Mutations in a nanobody designed against a Eubacterium DUF1659 protein

A leucine at the end of a helical stretch was the most distinctive residue of the site examined on the target, a DUF1659 domain-containing protein from Eubacterium. The site combined nonpolar, polar and charged side chains from helix, strand and loop.

Target sequence: MAYERVKLKNQLQLILNYGEFEGKIKKKTKSYPDLGLDEAIVTPEAVVLTGKAIGKLITPIVTDSNNIMTYQNIERA

The starting binder was a nanobody of 118 residues: EVQLVESGGGLVQPGGSLTLSCAASGSSSIPFINAWYRQAPGKKRELVAGILSWGLALYMDSVKGRFTISRDNAKNSVYLQMNSLRAEDTAVYYCAALLNLDSDGLYWGQGTLVTVSS

Predicted structure:
């Protein structure tokens, strides 16, 4: 019996600051699916630079750039 | 210096497909990001899809699985393949380029109209 961890999906998660509304900071989380499973391409640098690039394309301020890797654990014969 | 020209817009029925093209001139280097935006009447321009210089593509949630952004570096062109079109996809579509992270802003095309109607 062998056990294996297999990557299923990788999501980019940005924390967005929309500024202050009525004395409170409005923040939202925006996720982009299919960031890619190959960690030689989707490095920490790539994730941060992607967040910065998206920050140049949208109005709210990107405060955090995260990736969320989901794994399946399977049993092999 | 960099000019972007969109083409491929038109009238299409719901469930139909269109391919938008964006031809770039005035630079041989690959922009840090190429993007498609859209603006429906009375609405703010919104990011639809982007592709980074190393090939990573990102999409807004409502178009994921229906739209595909791609780039042909030999033709200096960017494409948006739009499938399973819906009435809410009706908008003027703009291509844009961010040459590098130090750029003051985006280069914009003139826009191409996409109408999804019966």

All structures and outcomes here were predicted by computation, not measured in an assay. Residues are numbered sequentially along each chain rather than by an antibody scheme, and belong to the binder unless marked as the target's. Each mutant was made from, and compared with, the best design so far, called the reference. The first reference was the starting nanobody, which could not be placed reliably on the target.

The predicted verdict on L58F with L106D was reduced binding. The mutations put an aromatic ring in CDR2 and a negative charge in CDR3, each in place of leucine. Neither design had a dependable pose, so contacts could not explain the decline.

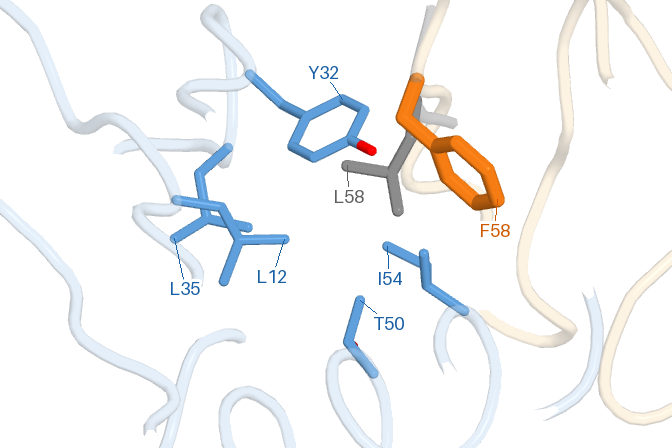
L58F near target L12, Y32, L35, T50 and I54, with the old side chain in gray, the new one in orange and target residues in blue. Here and below, any dashes link polar atoms that lie close in one sampled model; the discussion ignores those that don't recur across predictions.

Under W54T and L58Y, the modelled interface became weaker. CDR2 traded a large indole for a small polar side chain at position 54 and gained a phenol at 58. The binding mode stayed uncertain, and neither mutation could be singled out.

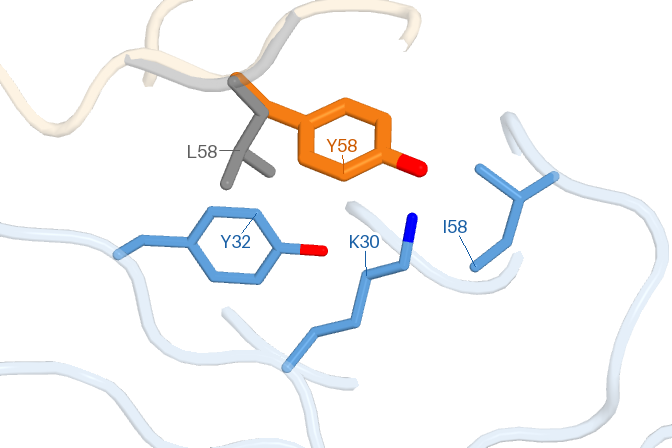
L58Y near target K30, Y32 and I58, with the reference superposed on the mutant's pose.

Carrying F32W and L98D, the binder formed a predicted interaction that roughly matched that of the reference. A larger ring in CDR1 and a carboxylate in CDR3 left its placement unresolved, and the pair was not kept.

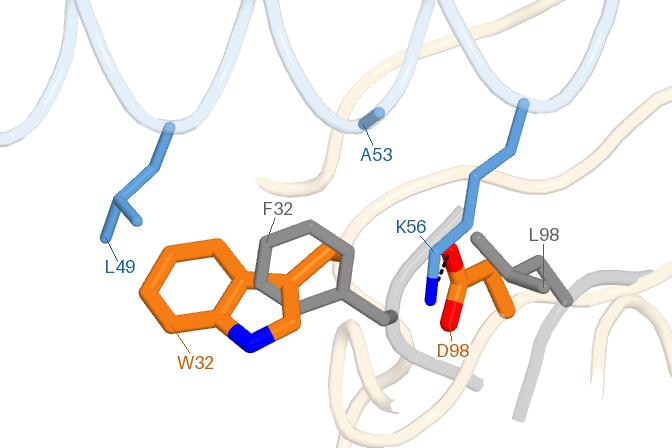
F32W and L98D beside target L49, A53 and K56.

According to the model, F32W with L56T likely had little effect on binding. Here the same CDR1 tryptophan accompanied a smaller, more polar residue in CDR2, and again no trustworthy contacts emerged.

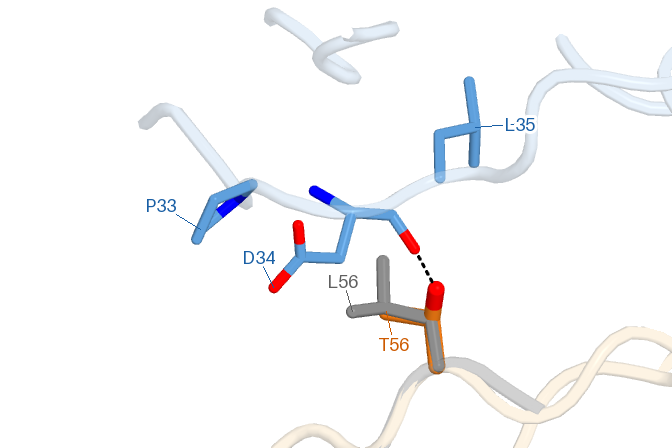
L56T near target P33, D34 and L35, with the reference superposed on the mutant's pose.

The computed verdict on F32Y, L58D and L101F was essentially unchanged binding. The mutant added a hydroxyl to CDR1, a charge to CDR2 and a ring to CDR3. With neither design convincingly docked, the tie said little about what these positions tolerated.

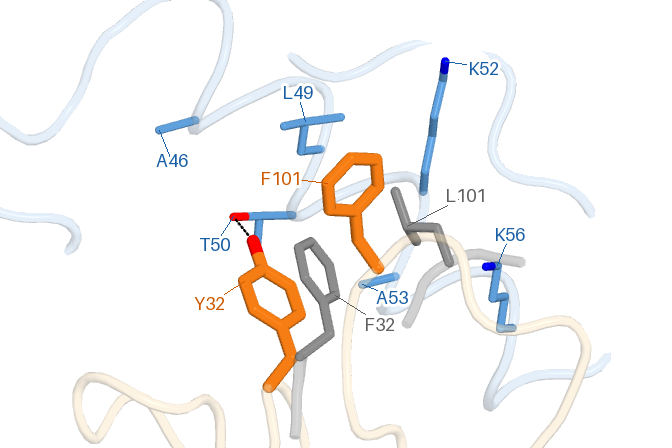
L101F and F32Y among target A46, L49, T50, K52, A53 and K56.

Under A35M and W54L, the predicted interface became neither clearly stronger nor weaker. Contacts could be assigned this time: M35 in CDR1 lay against target L57, and L54 in CDR2 against target A46. These nonpolar pairings were chemically reasonable but brought no net advantage, so the starting design remained the reference.

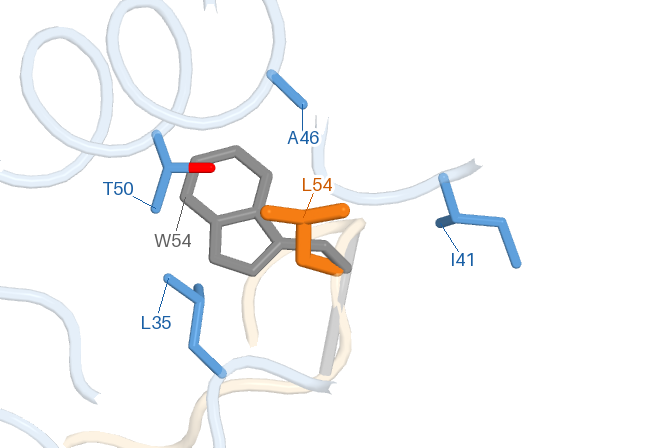
W54L near target L35, I41, A46 and T50, with the reference superposed on the mutant's pose.

With I33V and L98Q, the binder was predicted to interact more weakly than the reference. Position 33 in CDR1 lost a carbon, and position 98 in CDR3 became a polar amide. No reliable geometry was available to account for the loss.

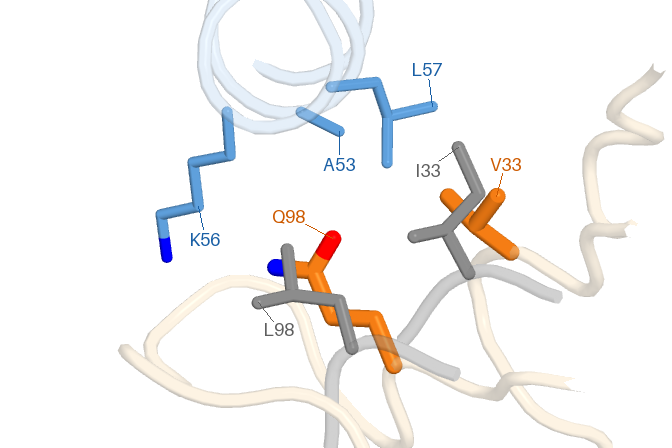
I33V and L98Q beside target A53, K56 and L57.

The model indicated that L58Y with L98E likely diminished binding. Leucines in CDR2 and CDR3 gave way to a phenol and a carboxylate. The orientation on the target was still undefined, leaving the cause open.

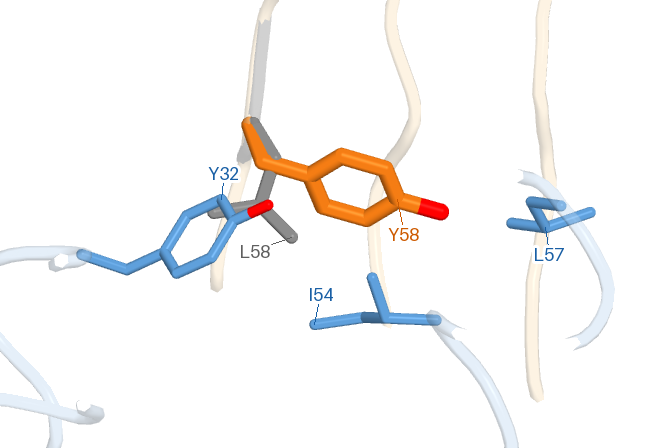
L58Y near target Y32, I54 and L57, with the reference superposed on the mutant's pose.

The predicted verdict on L52D, W54F and L56I was greatly improved binding. Where the reference had lacked a settled pose, all three CDR2 residues now met the target. D52 hydrogen-bonded to target T50, F54 rested on target A46 and L49 in the helix, and I56 touched target L35 in a loop. A carboxylate paired with the threonine hydroxyl, next to well-fitting nonpolar side chains, plausibly fixed the position of CDR2, although the contributions could not be separated. This mutant became the reference.

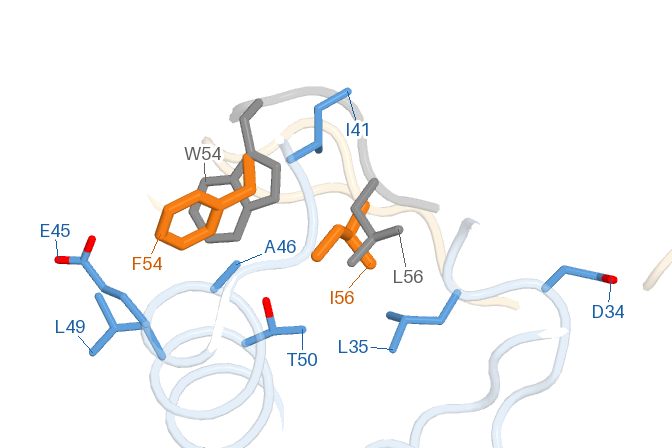
W54F and L56I among target D34, L35, I41, E45, A46, L49 and T50.

Under F54D and I56Q, the computed interface became much weaker. F54 had covered target A46 and L49, and I56 had met target L35, whereas the mutant had no dependable pose. A carboxylate and an amide are costly to remove from water, and probably suited these nonpolar partners poorly.

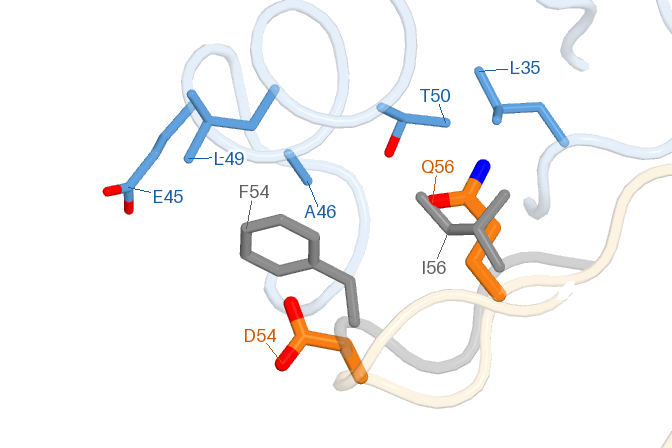
F54D and I56Q near target L35, E45, A46, L49 and T50, with the mutant superposed on the reference's pose.

Carrying F32R and I33T, the binder formed a weaker predicted interaction than the reference. In CDR1, F32 had packed against target L49 and A53, and I33 against target A53 and L57. R32 still touched target L49 and hydrogen-bonded to its backbone, and T33 retained target L57, but neither reached target A53. Elsewhere, F54 lost target L49, K64 lost target P33 and L106 lost target L57. The added hydrogen bond apparently did not repay the lost nonpolar packing.

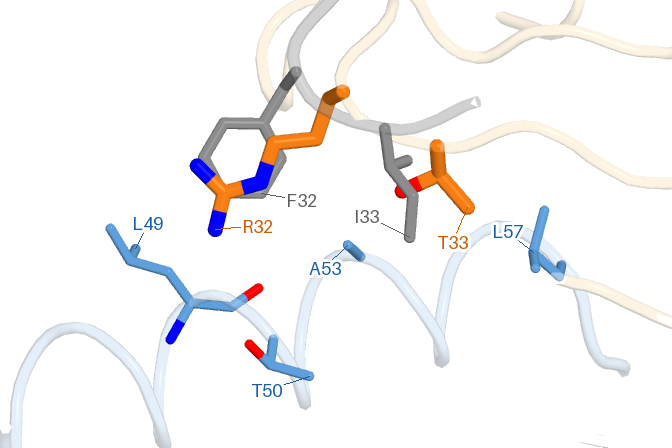
F32R and I33T beside target L49, T50, A53 and L57.

By the model's account, A35R, L101F and L106M likely diminished binding sharply. A35 in CDR1 and L106 in CDR3 had both contacted target L57. L101 had lain along target L49, K52 and A53, with a backbone hydrogen bond to target K56. The mutant could no longer be placed with confidence. A long, charged arginine may have crowded target L57, but the ring at 101 or the flexible methionine at 106 could also have contributed.

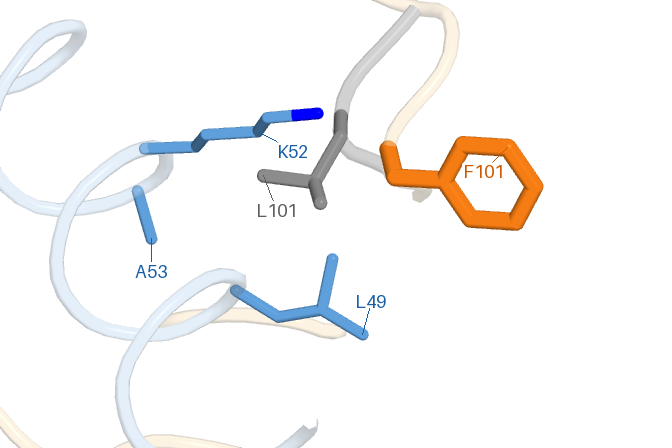
L101F near target L49, K52 and A53, with the mutant superposed on the reference's pose.

The computed verdict on F54P, L58P and Y59D was greatly reduced binding. In the reference, F54 met target A46 and L49, L58 nestled against target L12, Y32 and I54, and Y59 only grazed target Y32. No reliable pose survived. Proline restricts the backbone and lacks an amide hydrogen, so the mutations may have distorted CDR2 as well as removing its packing surfaces.

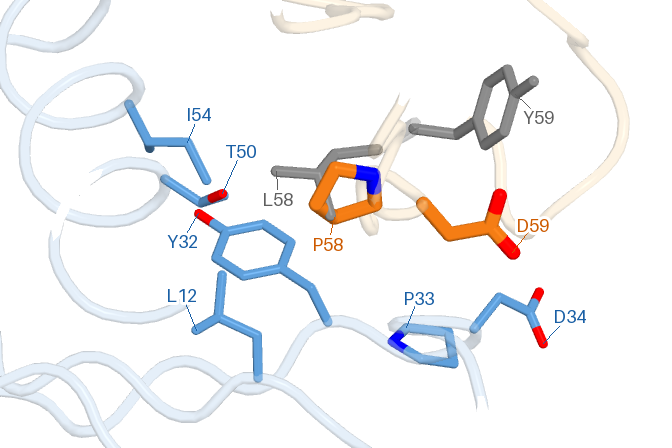
L58P and Y59D among target L12, Y32, P33, D34, T50 and I54.

Under D52L and Y59F, the modelled interface became far weaker. Leucine could not make the hydrogen bond that D52 had formed with target T50, and the docking became uncertain. Since Y59 had only brushed target Y32, position 52 seemed the likelier cause, though the two CDR2 mutations were not tested apart.

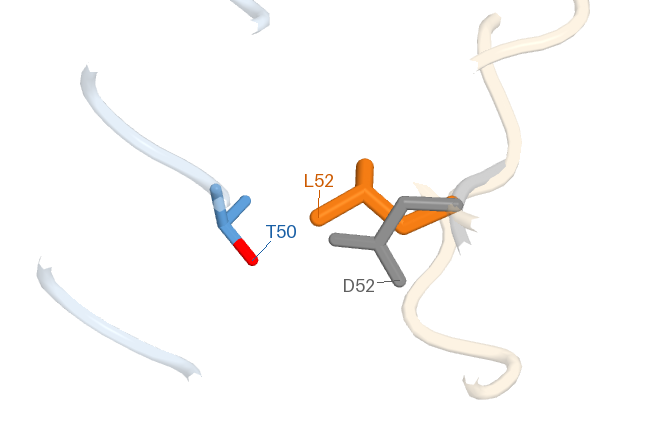
D52L beside target T50, with the mutant superposed on the reference's pose.

With S53N and S103D, the binder formed a stronger predicted interaction than the reference. Position 53 in CDR2 made no persistent target contact as either serine or asparagine, and position 103 in CDR3 kept its backbone hydrogen bond to target K56. The contacts therefore did not explain the gain, although a negative charge near that lysine might have helped. Both mutations were carried forward into the new reference.

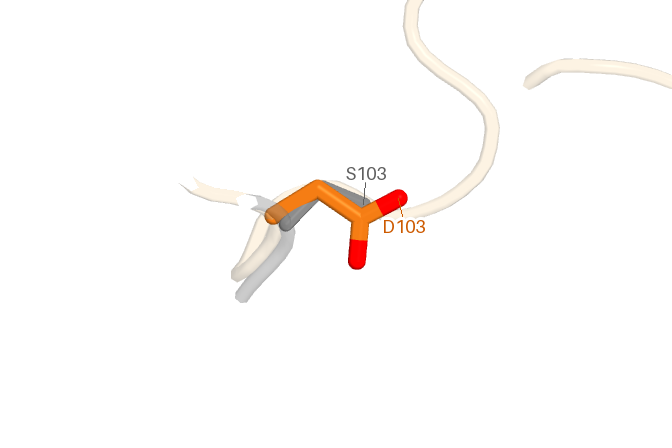
S103D, with no target residue near enough to be drawn.

The model suggested that L101V with L106R likely diminished binding severely. In CDR3, the shorter V101 kept target L49 and K52 but lost target A53. R106 touched target L57, as the leucine had, and added a hydrogen bond to the backbone of target K56. Elsewhere, F54 gained contact with target E45, L58 with target L35 and K64 with target D34. However, A35 and L47 both parted from target L57, and the salt bridge from D61 to target K30 broke. The binder appeared to have shifted, loosening its hold around target L57 at a cost the new contacts did not offset.

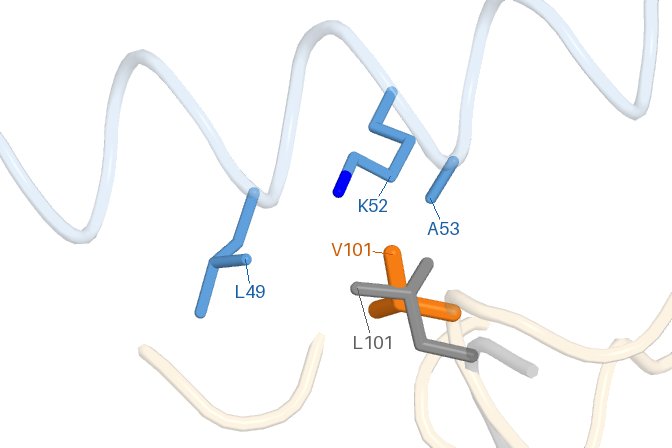
L101V beside target L49, K52 and A53.

The predicted verdict on F32L with I56Q was much reduced binding. The mutations removed the CDR1 ring that had covered target L49 and A53 and put an amide where CDR2 had met target L35. The mutant had no well-defined pose. Both mutants containing I56Q had fared badly, consistent with a need for nonpolar packing there, but each also carried another mutation.

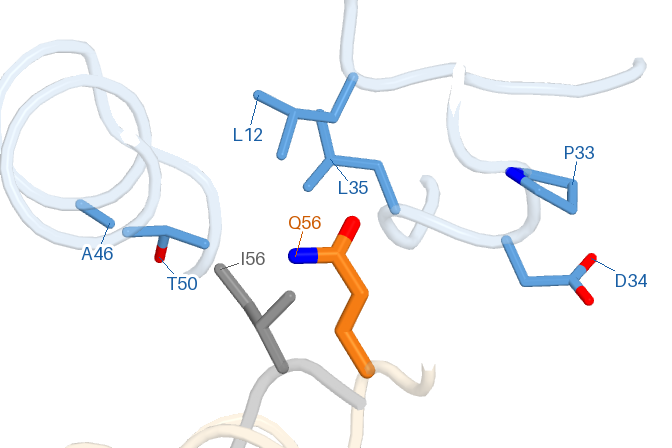
I56Q among target L12, P33, D34, L35, A46 and T50.

Under I33V and L58F, the computed interface became stronger. V33 in CDR1 preserved the contacts of isoleucine with target A53 and L57. In CDR2, F58 kept target Y32 and I54, gave up target L12 and gained target T50 and L57. The broader ring plausibly bridged the target's strand and helix more fully, though valine may have shared the credit. Each mutation had earlier appeared in a weaker mutant of the starting design, suggesting that the accompanying mutations or an established pose mattered. This mutant became the reference.

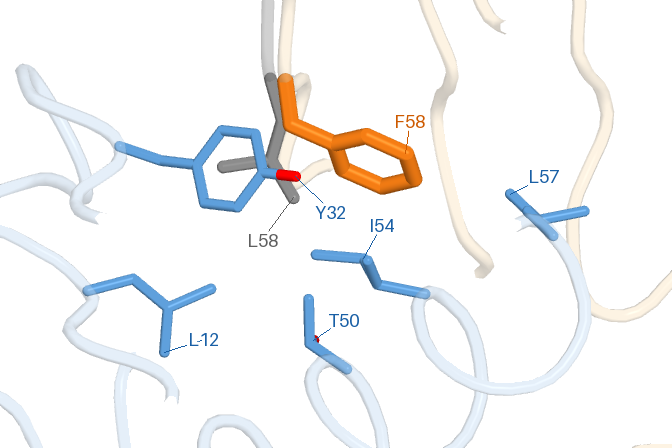
L58F among target L12, Y32, T50, I54 and L57.

Carrying I30S and D52L, the binder formed a far weaker predicted interaction than the reference. Position 30 in CDR1 had no lasting contact before or after. In CDR2, L52 packed against target T50 and A53 in place of the aspartate's hydrogen bond to target T50. I56 and F58 both lost contact with that threonine, while L101 lost target L49 and gained a backbone hydrogen bond to target K56. Together with the earlier D52L mutant, this suggested that nonpolar packing could not replace the polar anchor.

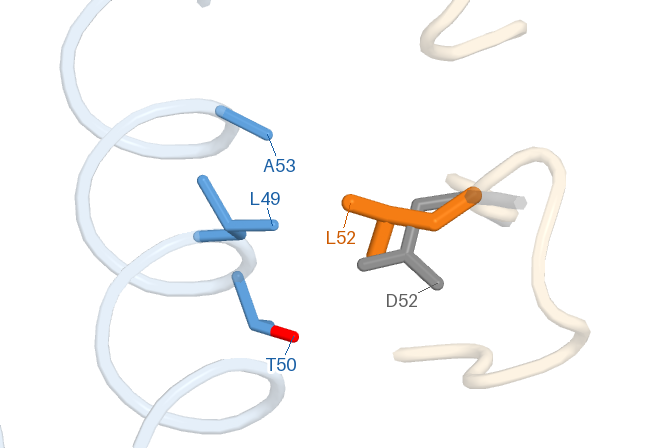
D52L beside target L49, T50 and A53.

The best design overall carried I33V, L52D, S53N, W54F, L56I, L58F and S103D. It was predicted to bind far better than the starting nanobody, with moderate confidence in the modelled interface.

Final sequence: EVQLVESGGGLVQPGGSLTLSCAASGSSSIPFVNAWYRQAPGKKRELVAGIDNFGIAFYMDSVKGRFTISRDNAKNSVYLQMNSLRAEDTAVYYCAALLNLDDDGLYWGQGTLVTVSS

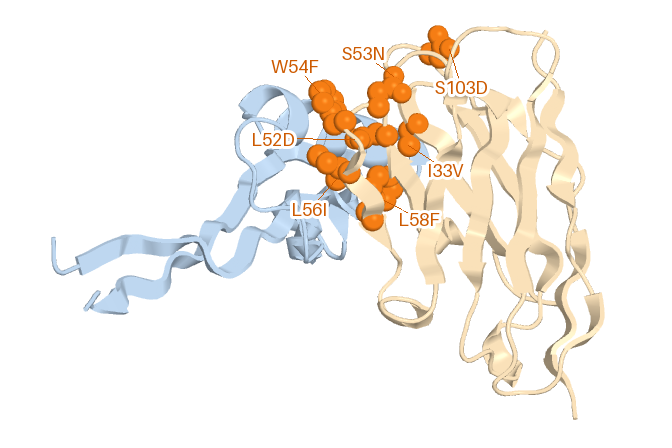
The whole final complex, with the target in pale blue, the binder in pale orange and side chains that differ from the start as orange spheres.

Taken together, the predictions favored a largely nonpolar binder surface along the target helix. Target L57 was surrounded by V33, A35, F58, L106 and the framework residues Y37 and L47, with Y37 also hydrogen-bonding to its backbone. F32, V33 and L101 covered target A53, F54 covered target A46 and L49, and I56 reached target L35 and T50. Within this surface, D52 supplied a hydrogen bond to target T50. Framework D61 and K64 formed salt bridges with target K30 and D34, respectively, while L98 and D103 engaged target K56. The framework contacts were never tested by mutation.

The favored side chains were thus aspartate at 52, phenylalanine at 32, 54 and 58, branched nonpolar residues at 33 and 56, alanine at 35, and leucine at 101 and 106. Asparagine at 53 and aspartate at 103 were favored as a pair, for uncertain reasons. Once a pose was established, the predictions disfavored mutants with leucine at 52 or 32, polar or charged residues at 32, 33, 54 or 56, arginine at 35 or 106, valine or phenylalanine at 101, or prolines in CDR2. Because mutations always came in groups, each preference remained an inference, but new hydrogen bonds gained at the expense of packing on target A53 and L57 did not improve predicted binding.